The target is the ribonuclease P protein component from Christiangramia: MDQSLGKNQKLKSKKLIDKLFIEGQSVKAFPLKLVYTEIDQAQISDNKVAFSVPKKLFKNAADRNRIKRLMREIFRKNKYLLTKDLSAPHAFMLIYISREEASYQKLETCFTALSGKFRKKLEGHEEKSS

The starting design is an 89-residue minibinder: EEEEKIIITDDQMDLFFVYFEAFGGDPEEYEEFRRLYIEAEETGDEGSIEWKKFRRFFRKIIRKFKKKFMKELDEDDDEDEKLKKKKKK

This is the structural model for those sequences.
């Protein structure tokens, strides 16, 4: 079965990217940070994802591409940790924030921790009544 | 016209720092952000001119970070096209 990210899962909508930058929320598990926002357009049923390895942190394009490929692979294999049982589709941006390269195993561990923090933050949004 | 009634929340402050860490390239941007934020906070009045200035700056800088990200997305598309050409029979 093809486990690559489908076209419908690529975050490319300028409107969604705008929303993500202006009103996104974030969680972190070094060296990964996840920015997310709920998609509230009824016609969009798929979660959307983008990946970033900033030029500021890695000046060599080959290094950035290698890290980005690792991030895509980890997301593809483990996305259920983020997306299972969500009440609405979300736009995600996974960002690598470190000047040091991490191994695949390290990144997979961090993605798992990141997913847990995301779910906790969603539950906390339900609140403690006050 | 102005619809500048955007309230800067703790989540938006966290978000700014995520994006600044990723996309910020001008050390003076951080100092200007801090200066404008402190001036706005000191007013205690979210309708003040200081808050309007801060929100305008915040919006401009976030838009700049978004442009850098959009450039990164364009580069990814170019790389994918190169890979497809290499694998085409």
């Amino acid at each position: 079965m093809d486990q690559s990210l489908g076209k419908n899962q690529k975050l490319k909508s300028k409107k969604l990217i705008d929303k993500l930058f202006i009103e996104g929320q974030s969680v972190k598990a070094f060296p990964l940070k996840l920015v997310y926002t709920e998609i509230d357009q009824a016609q969009i049923s798929d979660n959307k994802v983008a990946f970033s390895v900033p030029k500021k942190l890695f000046k060599n394009a080959a290094d950035r591409n290698r890290i980005k490929r690792l991030m895509r692979e980890i997301f593809r294999k483990n996305k259920y940790l983020l997306t299972k049982d969500l009440s609405a589709p979300h736009a995600f941006m996974l960002i690598y924030i470190s000047r040091e390269e991490a191994s695949y195993q390290k990144l997979e561990t961090c993605f798992t921790a990141l997913s847990g923090k995301f779910r906790k933050k969603l539950e906390g949004h339900e609140e403690k009544s006050s | 016209e102005e619809e500048e009634k955007i309230i800067i929340t703790d989540d938006q402050m966290d978000l700014f720092f995520v994006y600044f860490e990723a996309f910020g390239g001008d050390p003076e941007e951080y100092e200007e952000f801090r200066r404008l934020y402190i001036e706005a906070e000191e007013t205690g009045d979210e309708g003040s001119i200081e808050w309007k200035k801060f929100r305008r700056f915040f919006r401009k800088i976030i838009r700049k970070f978004k442009k850098k990200f959009m450039k990164e997305l364009d580069e990814d598309d170019d790389e994918d096209e190169k890979l497809k050409k290499k694998k085409k029979k």

The target site has a hydrophobic centre, where Ile17, Phe21 and Ile22 on a helix lie beside Val35, Ala50 and Met93 on strands. Basic target residues, including Lys10, Lys68, Arg72 and Lys121, surround it. The binder covers this surface with helices 1 and 3. All structures and binding changes here are computational predictions, not experimental observations. Substitutions always belong to the binder, and each mutant is compared with the working design, the best so far.

We begin with Tyr19Ala + Ile62Val + Phe65Met + Met70Arg. Binder Tyr19, Ile62 and Phe65 all touch target Phe21, while Met70 rests on target Lys14 and Ile17. Predicted affinity is much lower, and no reliable complex emerges. Trimming several side chains around the same aromatic ring probably removes too much packing.

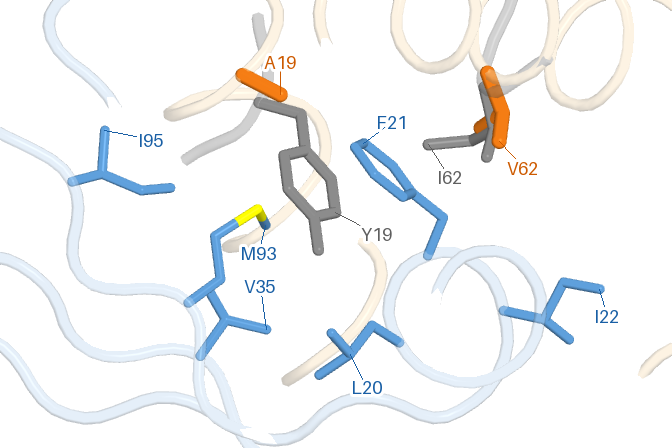
Tyr19Ala and Ile62Val are shown with old side chains in gray, new ones in orange, and target residues, including Phe21 and Met93, in blue. Only one of the repeated predictions is pictured each time, with dashes for its possible hydrogen bonds; the text follows the consensus of the predictions, so the two can differ.

In Asp11Glu + Gln12Lys + Ala22Val + Met70Tyr, the original residues contact, respectively, target Gln25 and Lys121, the Ile22 backbone, Pro54, and Lys14 and Ile17. Predicted affinity is higher, and this becomes the working design. Binder Glu11 keeps the salt bridge to target Lys121, and binder Lys12 hydrogen-bonds to the target backbone at both Ile22 and Gly24. Val22 and Tyr70 retain their predecessors' partners. The lysine's reach or the tyrosine's broad face may help, but their effects cannot be separated.

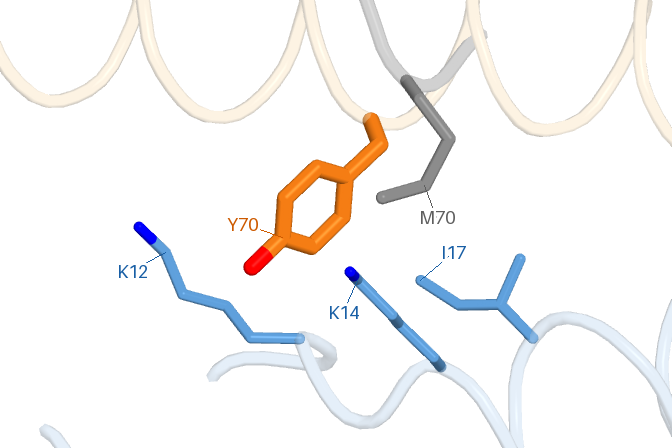
Met70Tyr is shown beside target Lys12, Lys14 and Ile17.

Val22Ile + Phe23Asn + Asp77Trp + Lys87Asp alters packing on target Pro54 and Phe21, and salt bridges to target Lys10 and Lys12; binder Lys87 has no stable partner. This mutant has far lower predicted affinity and cannot be placed with confidence. Losing both an aromatic contact and a complementary charge is a plausible cause.

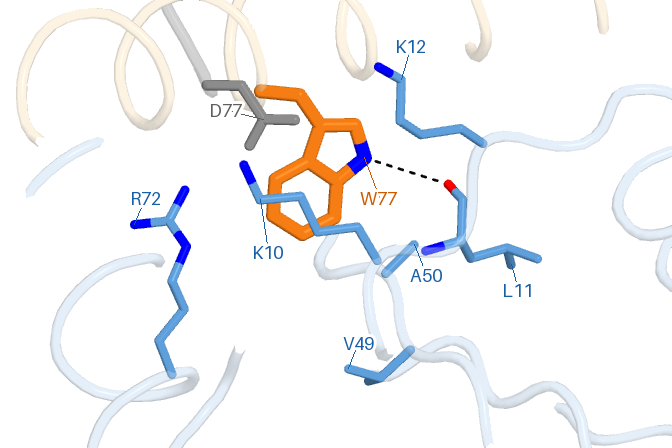
Asp77Trp appears with target Lys10, Lys12 and Arg72.

Consider Tyr19Arg + Val22Tyr + Lys66Tyr + Asp77Gln. Binder Tyr19 lies against target Phe21 and Met93, and Val22 against target Pro54. Binder Lys66 pairs with target Asp18, and Asp77 with target Lys10 and Lys12. Predicted affinity is much lower, with no dependable binding geometry. Putting a charge into the hydrophobic centre while removing charge pairs elsewhere is probably costly.

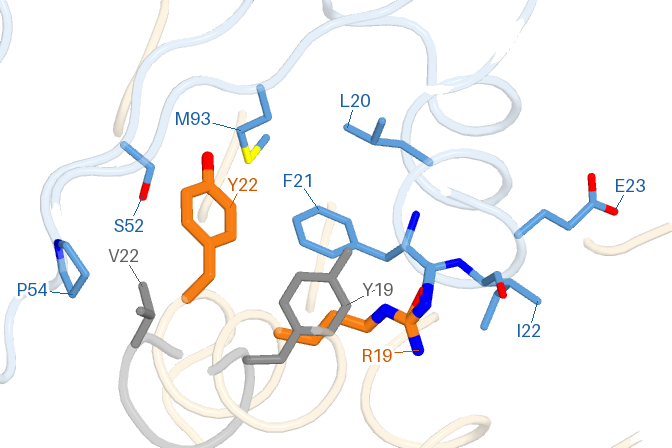
Tyr19Arg and Val22Tyr are drawn near target Phe21, Pro54 and Met93.

The mutant Tyr19Lys + Phe69Pro + Glu72Tyr + Leu83Tyr replaces two rings that touch target Phe21 and Met93, an acid bonded to target Ser52, Val53 and Lys68, and a leucine outside the interface. The result is far lower predicted affinity and an uncertain pose. Proline lacks the backbone NH that a helix needs, so distortion of helix 3 may compound the lost packing.

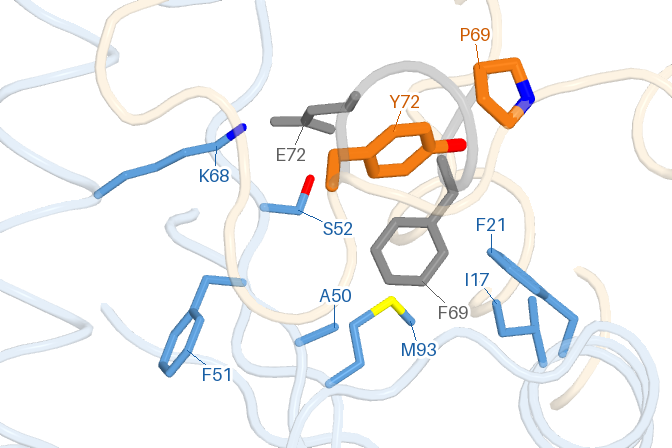
Phe69Pro and Glu72Tyr are overlaid on the earlier design's pose, near target Phe21, Ser52 and Lys68.

In Lys12Gln + Phe23Leu + Glu72Ala + Asp80Gln, the outgoing lysine bonds to target backbone and the phenylalanine touches target Phe21. Binder Glu72 engages target Ser52, Val53 and Lys68, and Asp80 pairs with target Arg72. Predicted affinity is much lower, and the complex is poorly defined. Removing two acids likely weakens the match to the basic rim.

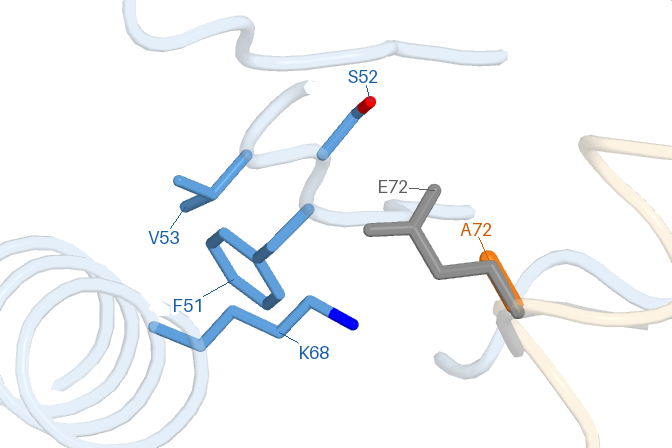
Glu72Ala is shown with target Ser52, Val53 and Lys68.

Lys12Arg + Phe16Leu + Asp26Ala + Leu83Phe changes the same backbone-binding lysine, a ring that grazes target Phe21, and two residues without lasting target contacts. Here predicted affinity is lower. Binder Arg12 preserves the hydrogen bonds and adds packing on target Ile22 and Glu23, but binder Ile62 and Phe65 lose target Ile22 and Phe21, respectively. Looser central packing may outweigh the gain at the edge.

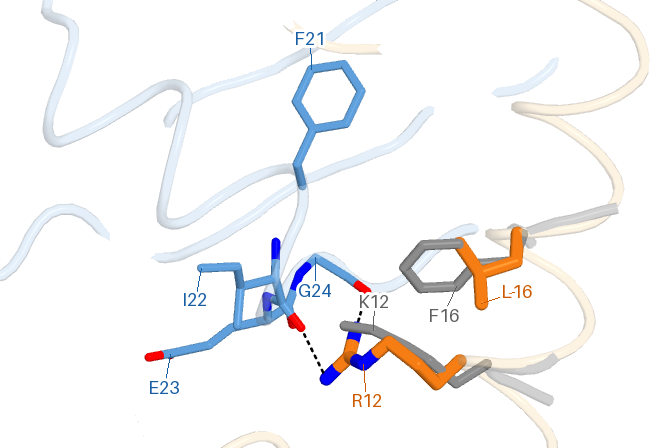
Lys12Arg and Phe16Leu appear beside target Phe21 through Gly24.

Now take Glu11Lys + Lys12Arg + Phe69Trp + Glu81Arg. Binder Glu11 pairs with target Lys121, binder Lys12 bonds to target backbone, and Phe69 sits among target Ile17, Phe21, Ala50 and Met93; Glu81 has no steady partner. Predicted affinity is far lower. Trp69 keeps those neighbours and adds target Leu11, but Lys11 loses the salt bridge and Arg12 only brushes target Ile22. Two acid-to-base reversals probably suit this basic target poorly, and the larger ring may also shift the fit.

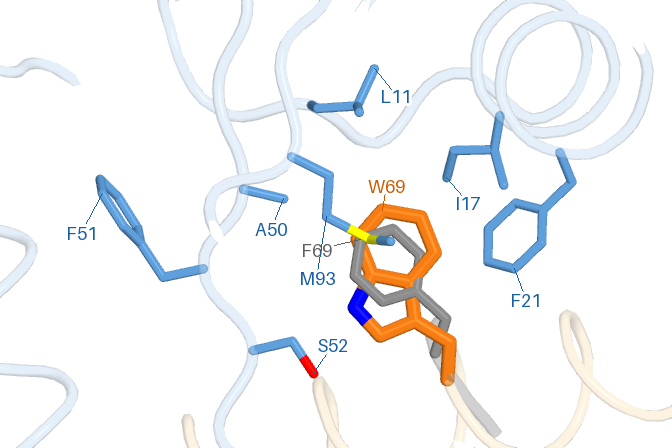
Phe69Trp is drawn among target Leu11, Ile17, Phe21, Ala50 and Met93.

With Glu21Leu + Lys66Arg + Leu73Gln, the main existing contact is binder Lys66, on target Ile17, Asp18 and Phe21. Binder Glu21 skims target Lys56, and Leu73 skims target Leu11, Ile17 and Ala50. The mutant has higher predicted affinity, and all three substitutions carry forward. Arg66 maintains the salt bridge to target Asp18 and lies against target Lys14 despite their like charges, while binder Tyr19 regains target Val35. Leu21 and Gln73 make only glancing contact, so the interface offers no clear explanation.

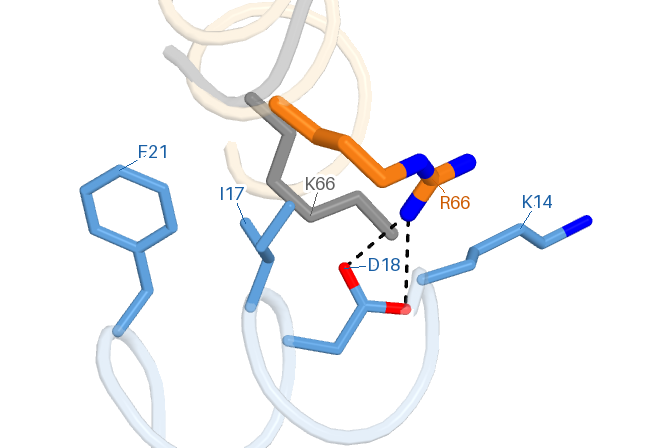
Lys66Arg is shown with target Lys14, Ile17, Asp18 and Phe21.

Of the residues replaced in Glu3Phe + Val22Ala + Lys64Arg + Asp80Glu, only Val22 now has a steady partner, target Pro54. Predicted affinity is higher, making this the working design. Binder Ala22 still touches that proline, and Glu80 forms a salt bridge with target Lys10. Binder Val18 moves from target Lys33 to Ile97, Phe23 reaches target Ser52, and the Phe20 backbone bonds to target Lys56. Alanine may let helix 1 settle closer, while the longer acid may reach the rim more easily.

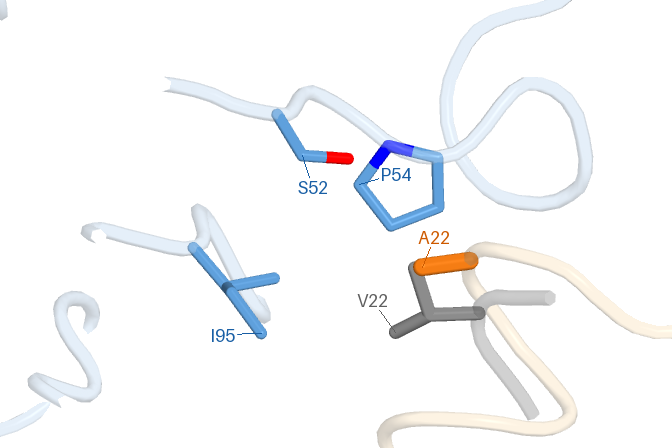
Val22Ala appears near target Ser52, Pro54 and Ile95.

In Phe3Ile + Glu11His + Tyr70Glu + Gln73Phe, binder Phe3 starts without a partner and Glu11 pairs with target Lys121. Tyr70 covers target Ile17 and bonds to the target backbone at Lys12 and Lys14, as Gln73 does at target Phe51. Predicted affinity comes out much lower. His11 hydrogen-bonds to target Lys121 and Phe73 leans on target Lys10 and Lys12, but Glu70 scarcely reaches the surface. The lost backbone bonds and salt bridge probably contribute.

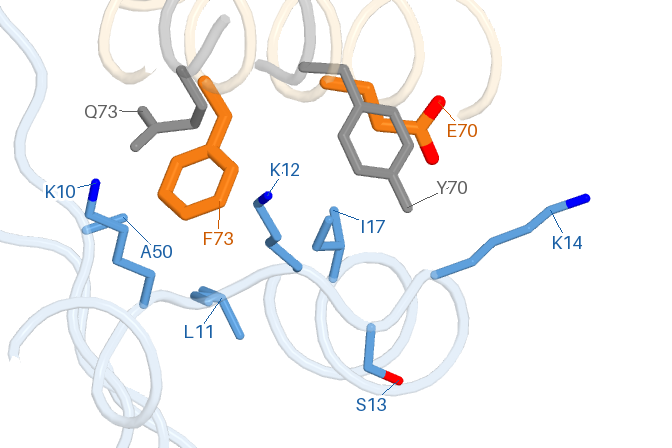
Tyr70Glu and Gln73Phe are shown with target Lys10, Lys12, Lys14 and Ile17.

Phe65Met + Gln73Met + Asp77Trp + Glu79Tyr replaces residues that contact, in order, target Phe21, the Phe51 backbone, Lys10 and, faintly, Asn65 and Arg69. Its predicted affinity is far lower. Binder Met65 still meets target Phe21, Met73 and Trp77 rest against target Lys10, and Tyr79 bonds to target Arg69. Nonpolar contact seems a poor exchange for the hydrogen bond and salt bridge, and binder Glu72 also loses its bond to target Val53.

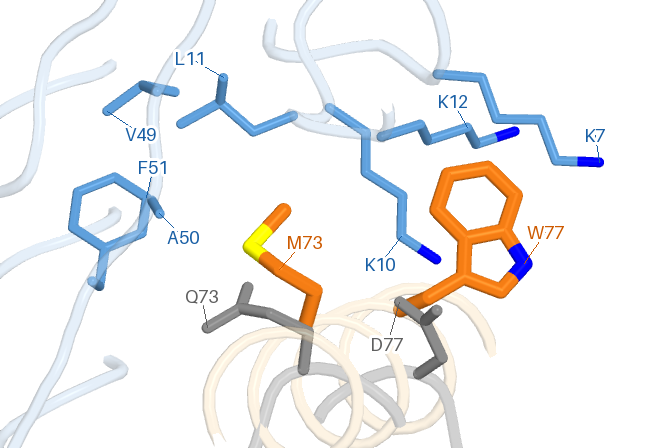
Asp77Trp and Gln73Met are drawn beside target Lys7, Lys10, Ala50 and Phe51.

Turn to Phe3Leu + Ile62Asn + Gln73Phe + Asp76Tyr. Binder Phe3 is off the interface, Ile62 touches target Asp18 and Ile22, Gln73 bonds to target Phe51, and Asp76 pairs with target Lys68 and Arg72. Predicted affinity is much lower, without a trustworthy pose. A polar group at a packing position and bulky rings at polar positions probably mismatch the surface.

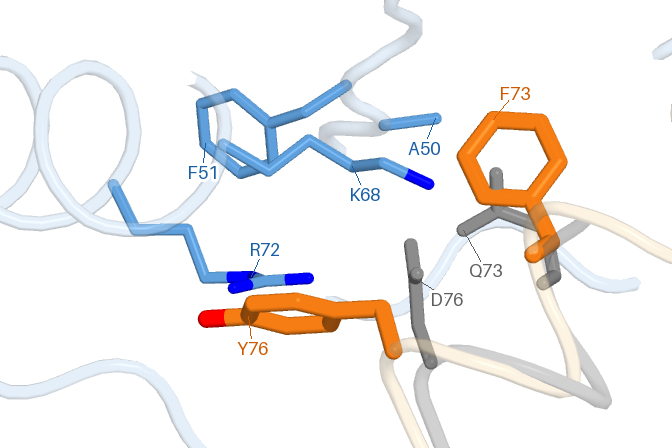
Asp76Tyr and Gln73Phe are overlaid on the earlier design's pose, near target Phe51, Lys68 and Arg72.

Asp76Ser + Asp78Glu + Glu79Tyr changes the acid paired with target Lys68 and Arg72, along with two acids that have little or no target contact. Predicted affinity is essentially unchanged, and the working design stays. Binder Ser76 hydrogen-bonds to target Asn65 and Lys68, while Tyr79 lies on target Ala62 and Asn65. These contacts may offset the missing salt bridges, suggesting that position 76 can accept a small polar residue.

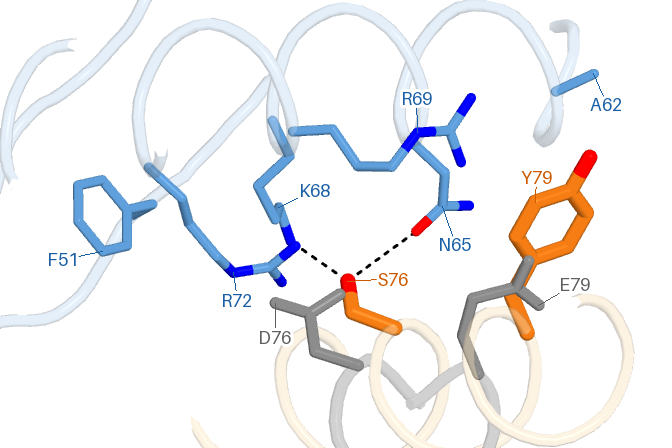
Asp76Ser and Glu79Tyr appear with target Ala62, Asn65, Lys68 and Arg72.

Tyr19Leu + Ile62Val + Phe65Tyr + Glu79Arg returns to the centre. Binder Tyr19 bonds to the backbone of target Leu20 and touches target Phe21, Val35 and Met93. Ile62 meets target Asp18 and Ile22, Phe65 meets target Phe21, and Glu79 skims the rim. Predicted affinity is much lower. Leu19 gives up the hydrogen bond and target Met93, Val62 trades target Ile22 for Phe21, Tyr65 has no lasting partner, and Arg79 bonds to target Asn65. Disturbed central packing and a new positive charge near the basic rim are both plausible causes.

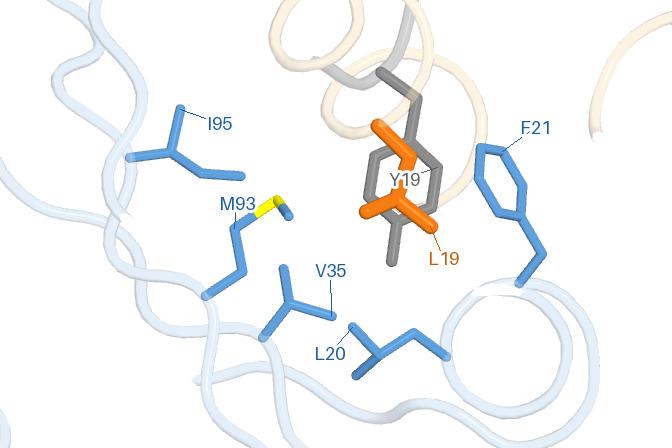
Tyr19Leu is shown with target Leu20, Phe21, Val35 and Met93.

In Leu15Gly + Phe69Leu + Glu79Tyr, binder Leu15 initially touches target Ser26 and Val35, Phe69 fills the hydrophobic centre, and Glu79 grazes the rim. The mutant shows lower predicted affinity. Gly15 makes almost no contact, Leu69 no longer reaches target Leu11 or Phe21, and Tyr79 touches target Asn65. Since Glu79Tyr also occurs in the earlier neutral mutant, the smaller residues at 15 and 69 are the likelier causes.

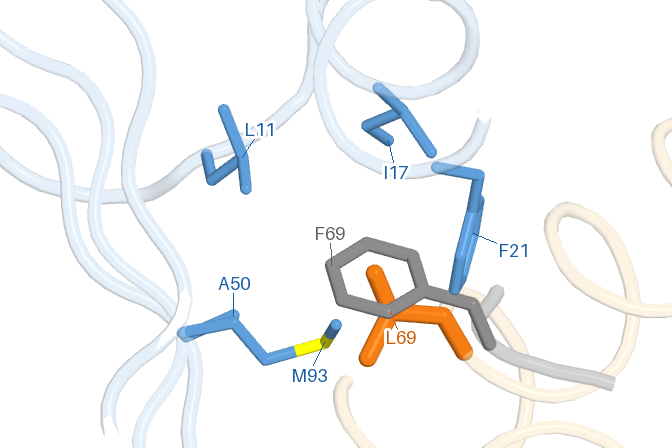
Phe69Leu is drawn among target Leu11, Ile17, Phe21, Ala50 and Met93.

Lys12Ala + Leu21Thr + Glu72Ile + Glu80Leu replaces the lysine bonded to target Ile22 and Gly24, and a leucine that brushes target Pro54 and Lys56. Binder Glu72 holds target Ser52, Val53 and Lys68, and Glu80 pairs with target Lys10. Predicted affinity is lower. Ala12 loses its partners and Thr21 remains marginal, while Ile72 rests on target Lys55 and Arg64, and Leu80 on target Asn65. New salt bridges from binder Glu75 and Asp76 to target Arg64 may only partly replace the lost polar bonds.

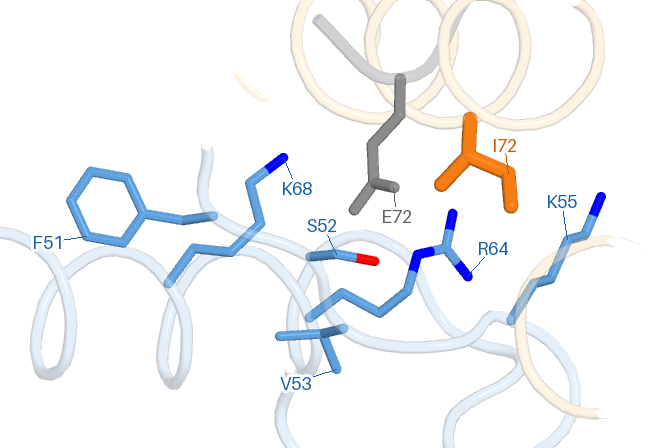
Glu72Ile appears with target Ser52, Val53, Lys55, Arg64 and Lys68.

The best design overall carries Glu3Phe + Asp11Glu + Gln12Lys + Glu21Leu + Lys64Arg + Lys66Arg + Met70Tyr + Leu73Gln + Asp80Glu, with position 22 back at alanine. Its predicted affinity is far higher than that of the starting design, and its interface is modelled with confidence.

Its sequence is: EEFEKIIITDEKMDLFFVYFLAFGGDPEEYEEFRRLYIEAEETGDEGSIEWKKFRRFFRKIIRRFRKKFYKEQDEDDDEEEKLKKKKKK

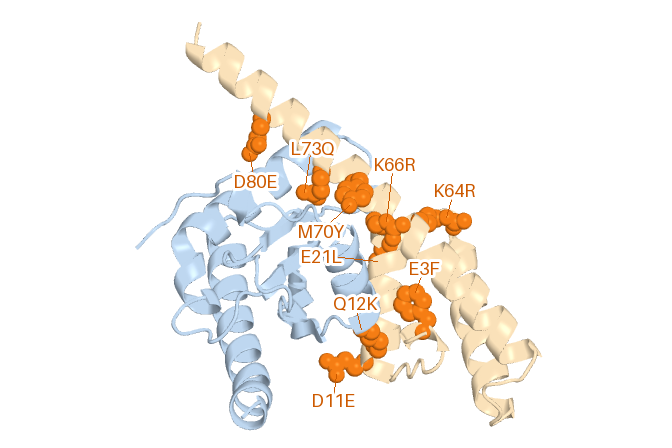
The whole final complex is shown with the target in pale blue, the binder in pale orange, and side chains that differ from the start as orange spheres.

Because the substitutions come in groups, the role of any single position is an inference. The predictions favor a hydrophobic core around target Ile17, Phe21 and Met93, built from aromatic rings at binder positions 19, 23, 65 and 69 and flanked by binder Leu15, Ile62 and a small residue at 22. They also favor hydrogen bonds to the target backbone from binder Lys12, Tyr19, Tyr70, Glu72 and Gln73. At the rim, acids at binder positions 11, 72, 77 and 80 suit target Lys121, Lys68 and Lys10, a base at 66 suits target Asp18, and position 76 appears to accept aspartate or serine. The predictions disfavor shrinking the core rings or replacing them with charges or proline, reversing the rim acids, and trading polar anchors for nonpolar side chains.